How can a small protein cover a patch of oily side chains while also satisfying the charges around it? That is the problem posed by this largely helical site on a DUF4760 domain-containing protein from Microcystis, approached here with a 66-residue minibinder. All structures and outcomes are computed rather than measured, so every effect on binding is a prediction.

Target: MKKAIREALRANIRTELTQIEGEVRRVVEDSILREMNTVIPAKTQIRFDLRIICNFWEKIYILLDNNLADKSILSEAFRDLYQQKYYQVCTKFLVYLSSREGEPNTAMSTHLNNLRNNETWQ

Starting binder and first lead: GWRERLREIVERYADSPNGEEVRGMAAAIYRFIEANPDLSEEDVESFLEFLVAYARFLNYSSEQRQ

Target residues are always labelled as such; all others are the binder's.

Q: The first round puts tyrosine in place of Asn36, tyrosine in place of Phe57 and glycine in place of Tyr60. Loop residue Asn36 hydrogen-bonds to the backbone of target Asp70. On helix 3, Phe57 rests against target Leu50, Ile53, Tyr86 and Val89, while Tyr60 meets target Ile46 and Asp49. What follows?

A: The edits are predicted to impair binding severely and are dropped. No reliable pose emerges. Lost packing and a glycine-weakened helix are plausible causes, but the effects cannot be separated.

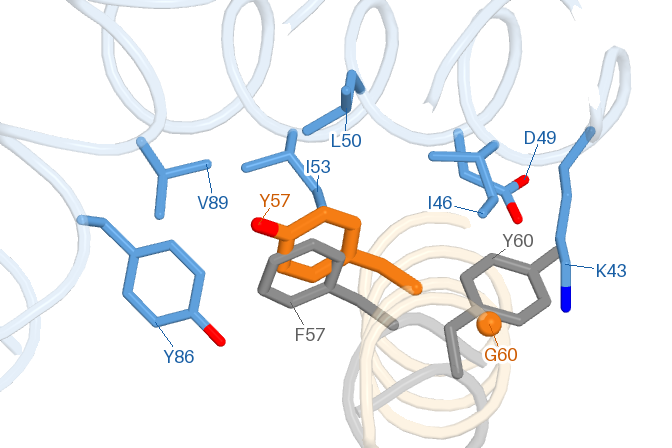
Tyrosine in place of Phe57 and glycine in place of Tyr60, with old side chains gray, new ones orange, and target residues including Ile46, Asp49 and Tyr86 blue. Dashes in these pictures mark polar contacts in a single prediction; only those that persist from model to model count as bonds in the text.

Q: Ala28, on helix 2, only grazes target Ala77. What does aspartate in place of Ala28 do?

A: It is predicted to improve binding, and this design becomes the current lead. The binder shifts and Asp28 settles against target Ala77, so its greater reach may help.

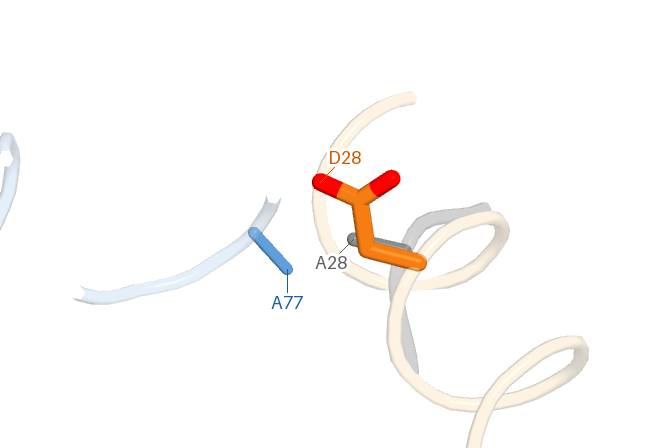
Aspartate in place of Ala28, beside target Ala77.

Q: Phe32, on helix 2, touches target Ala69, Ile73 and Leu74. On helix 3, Phe47 touches target Phe56, Ile60, Leu63 and Phe78, and Phe50 touches target Ile53 and Phe56. What about leucine in place of both Phe32 and Phe47, with arginine in place of Phe50?

A: The variant is far inferior by the score, so the current lead stands. It cannot be placed with confidence. Smaller side chains and a charge facing oily surface probably suit this patch poorly.

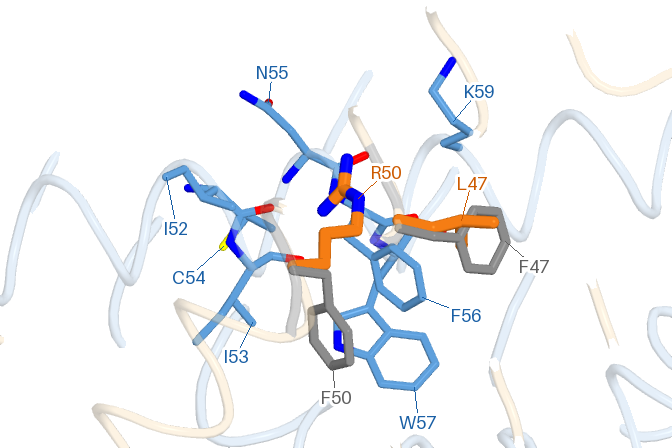
Arginine in place of Phe50 and leucine in place of Phe47, overlaid on the earlier pose near target Ile53 and Phe56.

Q: Tyr60 leans on target Ile46 and hydrogen-bonds to target Asp49. How does arginine in place of Tyr60 fare?

A: It is predicted to impair binding and is discarded. Arginine still reaches target Ile46 but forms no salt bridge with target Asp49. A flexible chain may cover this spot less well than a ring.

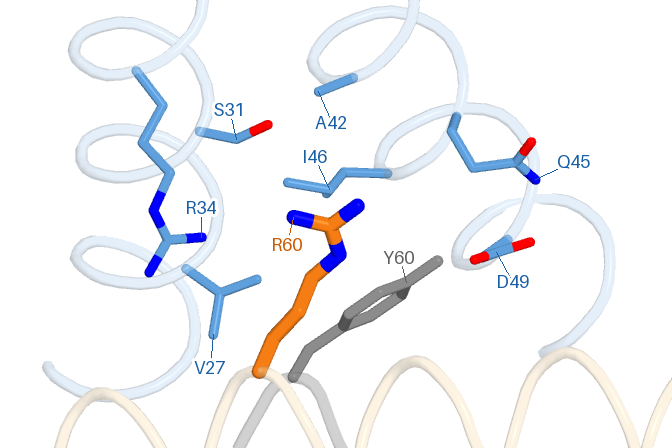
Arginine in place of Tyr60, near target Ile46 and Asp49.

Q: Gln64, late in helix 3, has no lasting target contact. What comes of leucine in place of Gln64?

A: Predicted binding is essentially unchanged, and the edit is not kept. Leucine merely brushes target Val27, probably too lightly to matter.

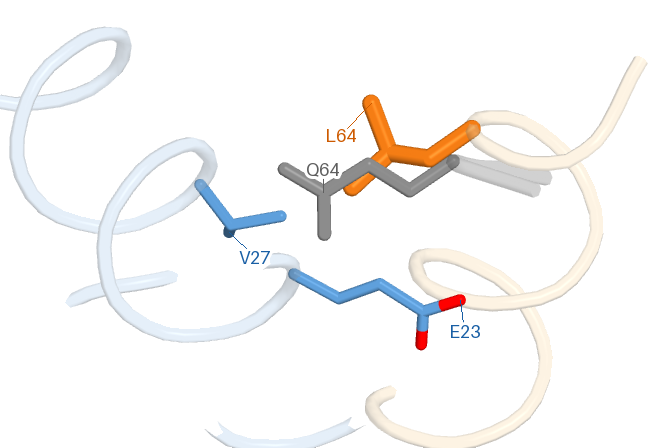
Leucine in place of Gln64, near target Glu23 and Val27.

Q: Arg56, on helix 3, touches target Gln45 and forms a salt bridge with target Asp49. What happens with tyrosine in place of Arg56?

A: By the score, it is far inferior to the current lead. Tyrosine hardly reaches either partner, and Phe57 loses target Tyr86. The likely cost is the charge pair, which a neutral ring cannot supply.

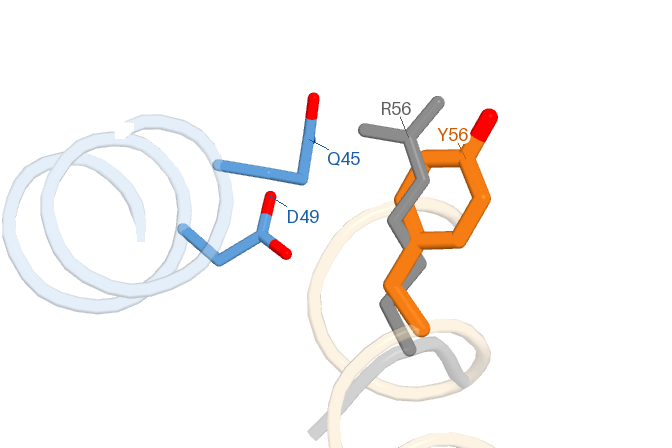
Tyrosine in place of Arg56, near target Gln45 and Asp49.

Q: This round puts tryptophan in place of Phe32, lysine in place of Ala35 and arginine in place of Tyr54. Phe32 covers the patch around target Ile73, which Ala35 grazes, and Tyr54 on helix 3 meets target Tyr86. What is the effect?

A: The set is predicted to impair binding greatly and is dropped. In a shifted pose, Trp32 adds target Leu63, Lys35 pairs with target Asp70, and Arg54 trades target Tyr86 for target Leu81. Asn36 and Ala53 also lose some packing, and the losses may outweigh the gains.

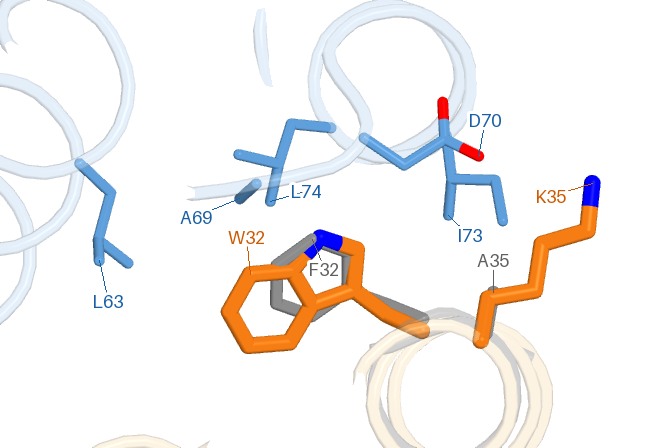
Tryptophan in place of Phe32 and lysine in place of Ala35, near target Leu63, Asp70 and Ile73.

Q: Ile29, on helix 2, just reaches target Phe78. How does phenylalanine in place of Ile29 compare?

A: It is far inferior by the score, and the current lead stays. The ring engages target Phe56 and Phe78, but Phe47 loses target Leu63 and Phe78, suggesting that the newcomer crowds a well-placed neighbor.

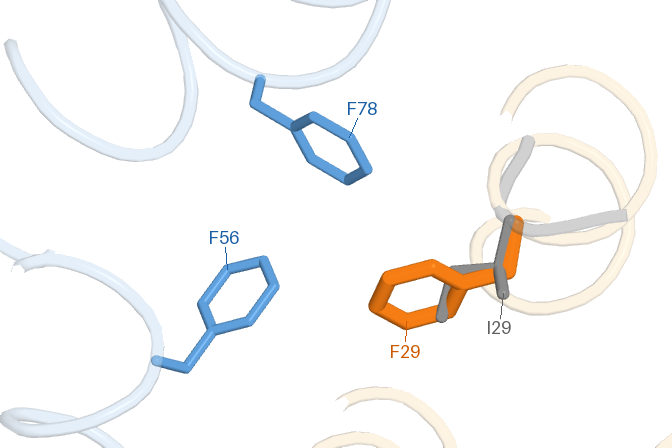
Phenylalanine in place of Ile29, near target Phe56 and Phe78.

Q: Phe50 lies against target Ile53 and Phe56. What does glycine in place of Phe50 do?

A: This edit is predicted to impair binding sharply and is discarded. Glycine scarcely meets the target, the binder moves, and Phe47 loses target Phe78. Removing the ring probably leaves a cavity and loosens the helix.

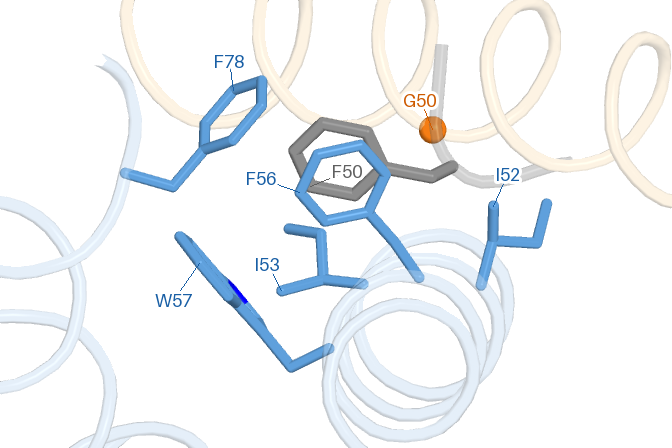
Glycine in place of Phe50, near target Ile52, Ile53 and Phe56.

Q: Tyr60 contacts target Ile46 and Asp49. What about glutamine in place of Tyr60?

A: The result is far inferior by the score, so tyrosine stays. Glutamine touches target Ile46 without making the hydrogen bond. As with arginine, the missing aromatic face may be the trouble.

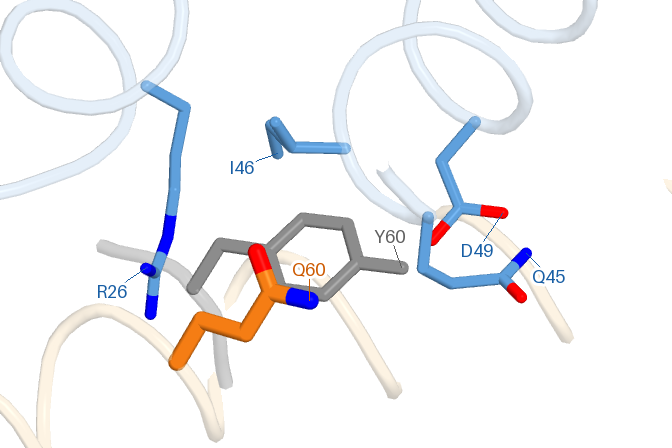
Glutamine in place of Tyr60, near target Ile46 and Asp49.

Q: Ser46, on helix 3, lightly touches target Phe56 and Lys59. What follows from tyrosine in place of Ser46?

A: The variant is about level by the score and is not adopted. The pose shifts and tyrosine lies against target Asn55 and Lys59. These contacts do not explain the lack of gain.

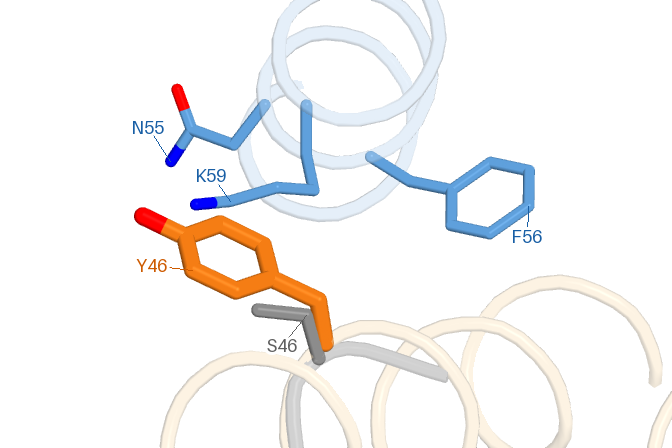
Tyrosine in place of Ser46, near target Asn55 and Lys59, with the old binder overlaid on the new pose.

Q: Consider leucine in place of Phe32, tryptophan in place of Phe50 and alanine in place of Arg56. The old rings cover the patches around target Ile73 and Phe56, respectively, and Arg56 pairs with target Asp49. How does the trio fare?

A: It is predicted to impair binding severely and is dropped. The binder shifts, and Trp50 adds target Trp57, Leu81 and Tyr86, while Leu32 loses target Ala69 and the salt bridge disappears. That bridge is a suspect, given the earlier Arg56 result, though this round does not isolate it.

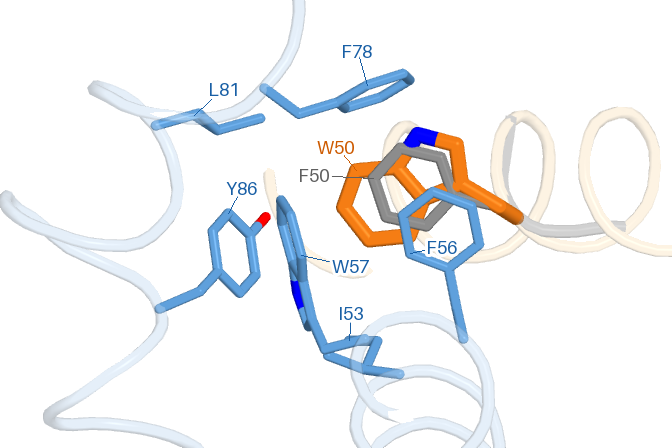
Tryptophan in place of Phe50, near target Phe56, Trp57 and Tyr86, with the old binder overlaid on the new pose.

Q: On helix 2, Met25 touches target Phe78 and Arg31 forms a salt bridge with target Glu76. Phe57 sits among target Leu50, Ile53, Tyr86 and Val89. What happens with leucine in place of all three?

A: The design is far inferior by the score and is set aside. The pose shifts, Leu25 makes only glancing contact, and Leu31 makes no steady contact. Leu57 keeps target Ile53 but otherwise moves to target Ile46 and Asp49. Any of these changes could contribute.

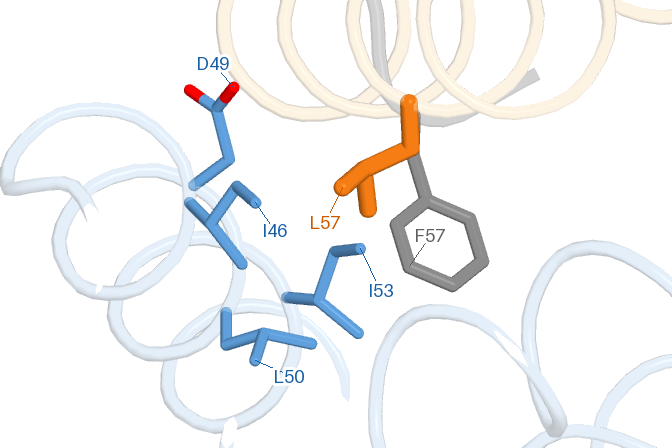
Leucine in place of Phe57, near target Ile46, Asp49 and Ile53, with the old binder overlaid on the new pose.

Q: Next come valine in place of Ile29, tryptophan in place of Phe47 and lysine in place of Phe57. Ile29 grazes target Phe78, while the rings occupy the patches around target Leu63 and Val89, respectively. What results?

A: Together they are predicted to impair binding greatly, leaving the current lead intact. Modelling finds no dependable pose. Extra bulk at 47 and a charge amid oily groups at 57 are possible reasons.

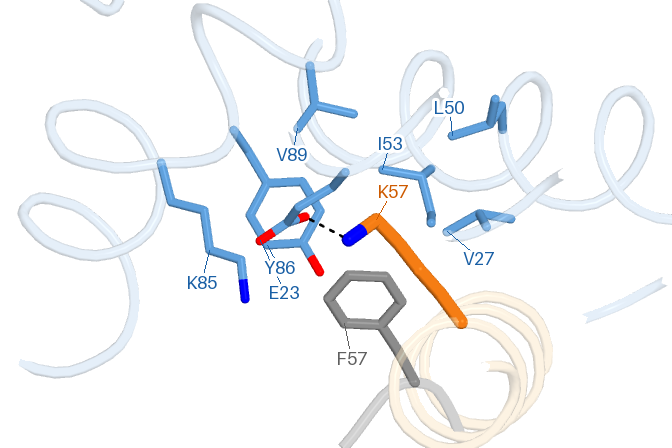
Lysine in place of Phe57, near target Leu50, Tyr86 and Val89.

Q: Arg31 pairs with target Glu76, loop residue Leu39 skims target Leu63, and Phe50 covers target Ile53 and Phe56. What about methionine in place of both Arg31 and Leu39, with isoleucine in place of Phe50?

A: By the score the combination is far inferior, and it is dropped. Its placement is uncertain, but giving up both a charge pair and a broad ring could account for the decline.

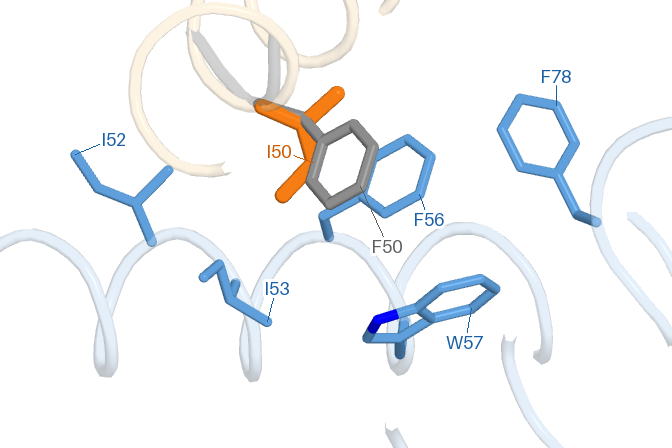
Isoleucine in place of Phe50, overlaid on the earlier pose near target Ile53 and Phe56.

Q: This round puts leucine in place of Phe32, aspartate in place of Ser46 and phenylalanine in place of Tyr60. Phe32 touches target Ala69, Ile73 and Leu74, Ser46 grazes target Phe56 and Lys59, and Tyr60 meets target Ile46 and Asp49. What follows?

A: The set is predicted to improve binding and becomes the current lead. Asp46 forms a salt bridge with target Lys59, Leu32 keeps target Ile73 and Leu74, and Phe60 keeps target Ile46 without the hydrogen bond. The pose shifts, and Phe47 gains target Lys59 but loses target Ile60 and Phe78. The new bridge may help, although no edit can be credited alone.

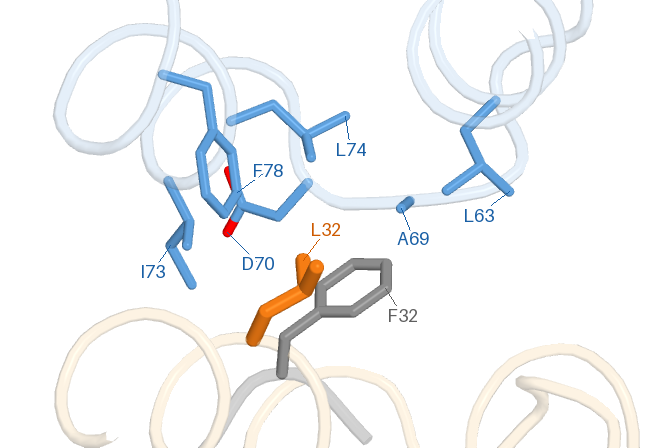
Leucine in place of Phe32, near target Ala69, Ile73 and Leu74.

The best design overall carries Asp28, Leu32, Asp46 and Phe60. It is superior to the start by the score, with a confidently modelled interface.

Final binder: GWRERLREIVERYADSPNGEEVRGMAADIYRLIEANPDLSEEDVEDFLEFLVAYARFLNFSSEQRQ

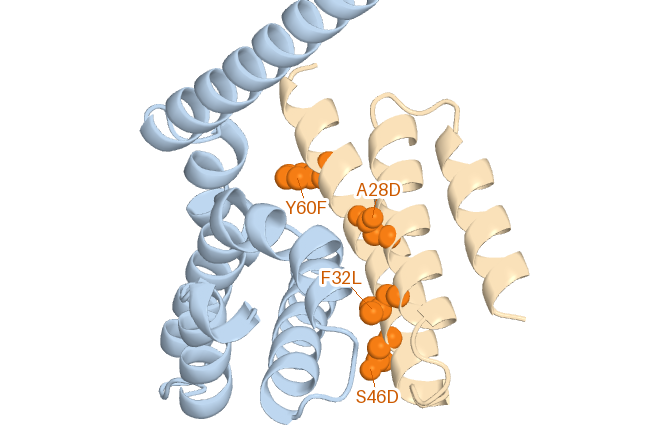
The final complex, with the target pale blue, the binder pale orange and the changed side chains as orange spheres.

Against this target, the predictions favor an aromatic core on helix 3: Phe47 and Phe50 around target Phe56, and Tyr54 and Phe57 against target Tyr86. Position 60 seems to prefer a ring over target Ile46, with the hydroxyl apparently optional. On helix 2, Met25 covers target Phe78, aspartate is favored over alanine at 28, and leucine can serve at 32, at least in the final combination.

Around that core, the favored design matches charges: Arg56 with target Asp49, Arg31 with target Glu76, and Asp43 and Asp46 with target Lys59. The predictions argue against stripping the core rings or replacing them with charges, giving up the Arg56 salt bridge, and crowding position 29. They tend not to reward new contacts that come at the expense of established ones.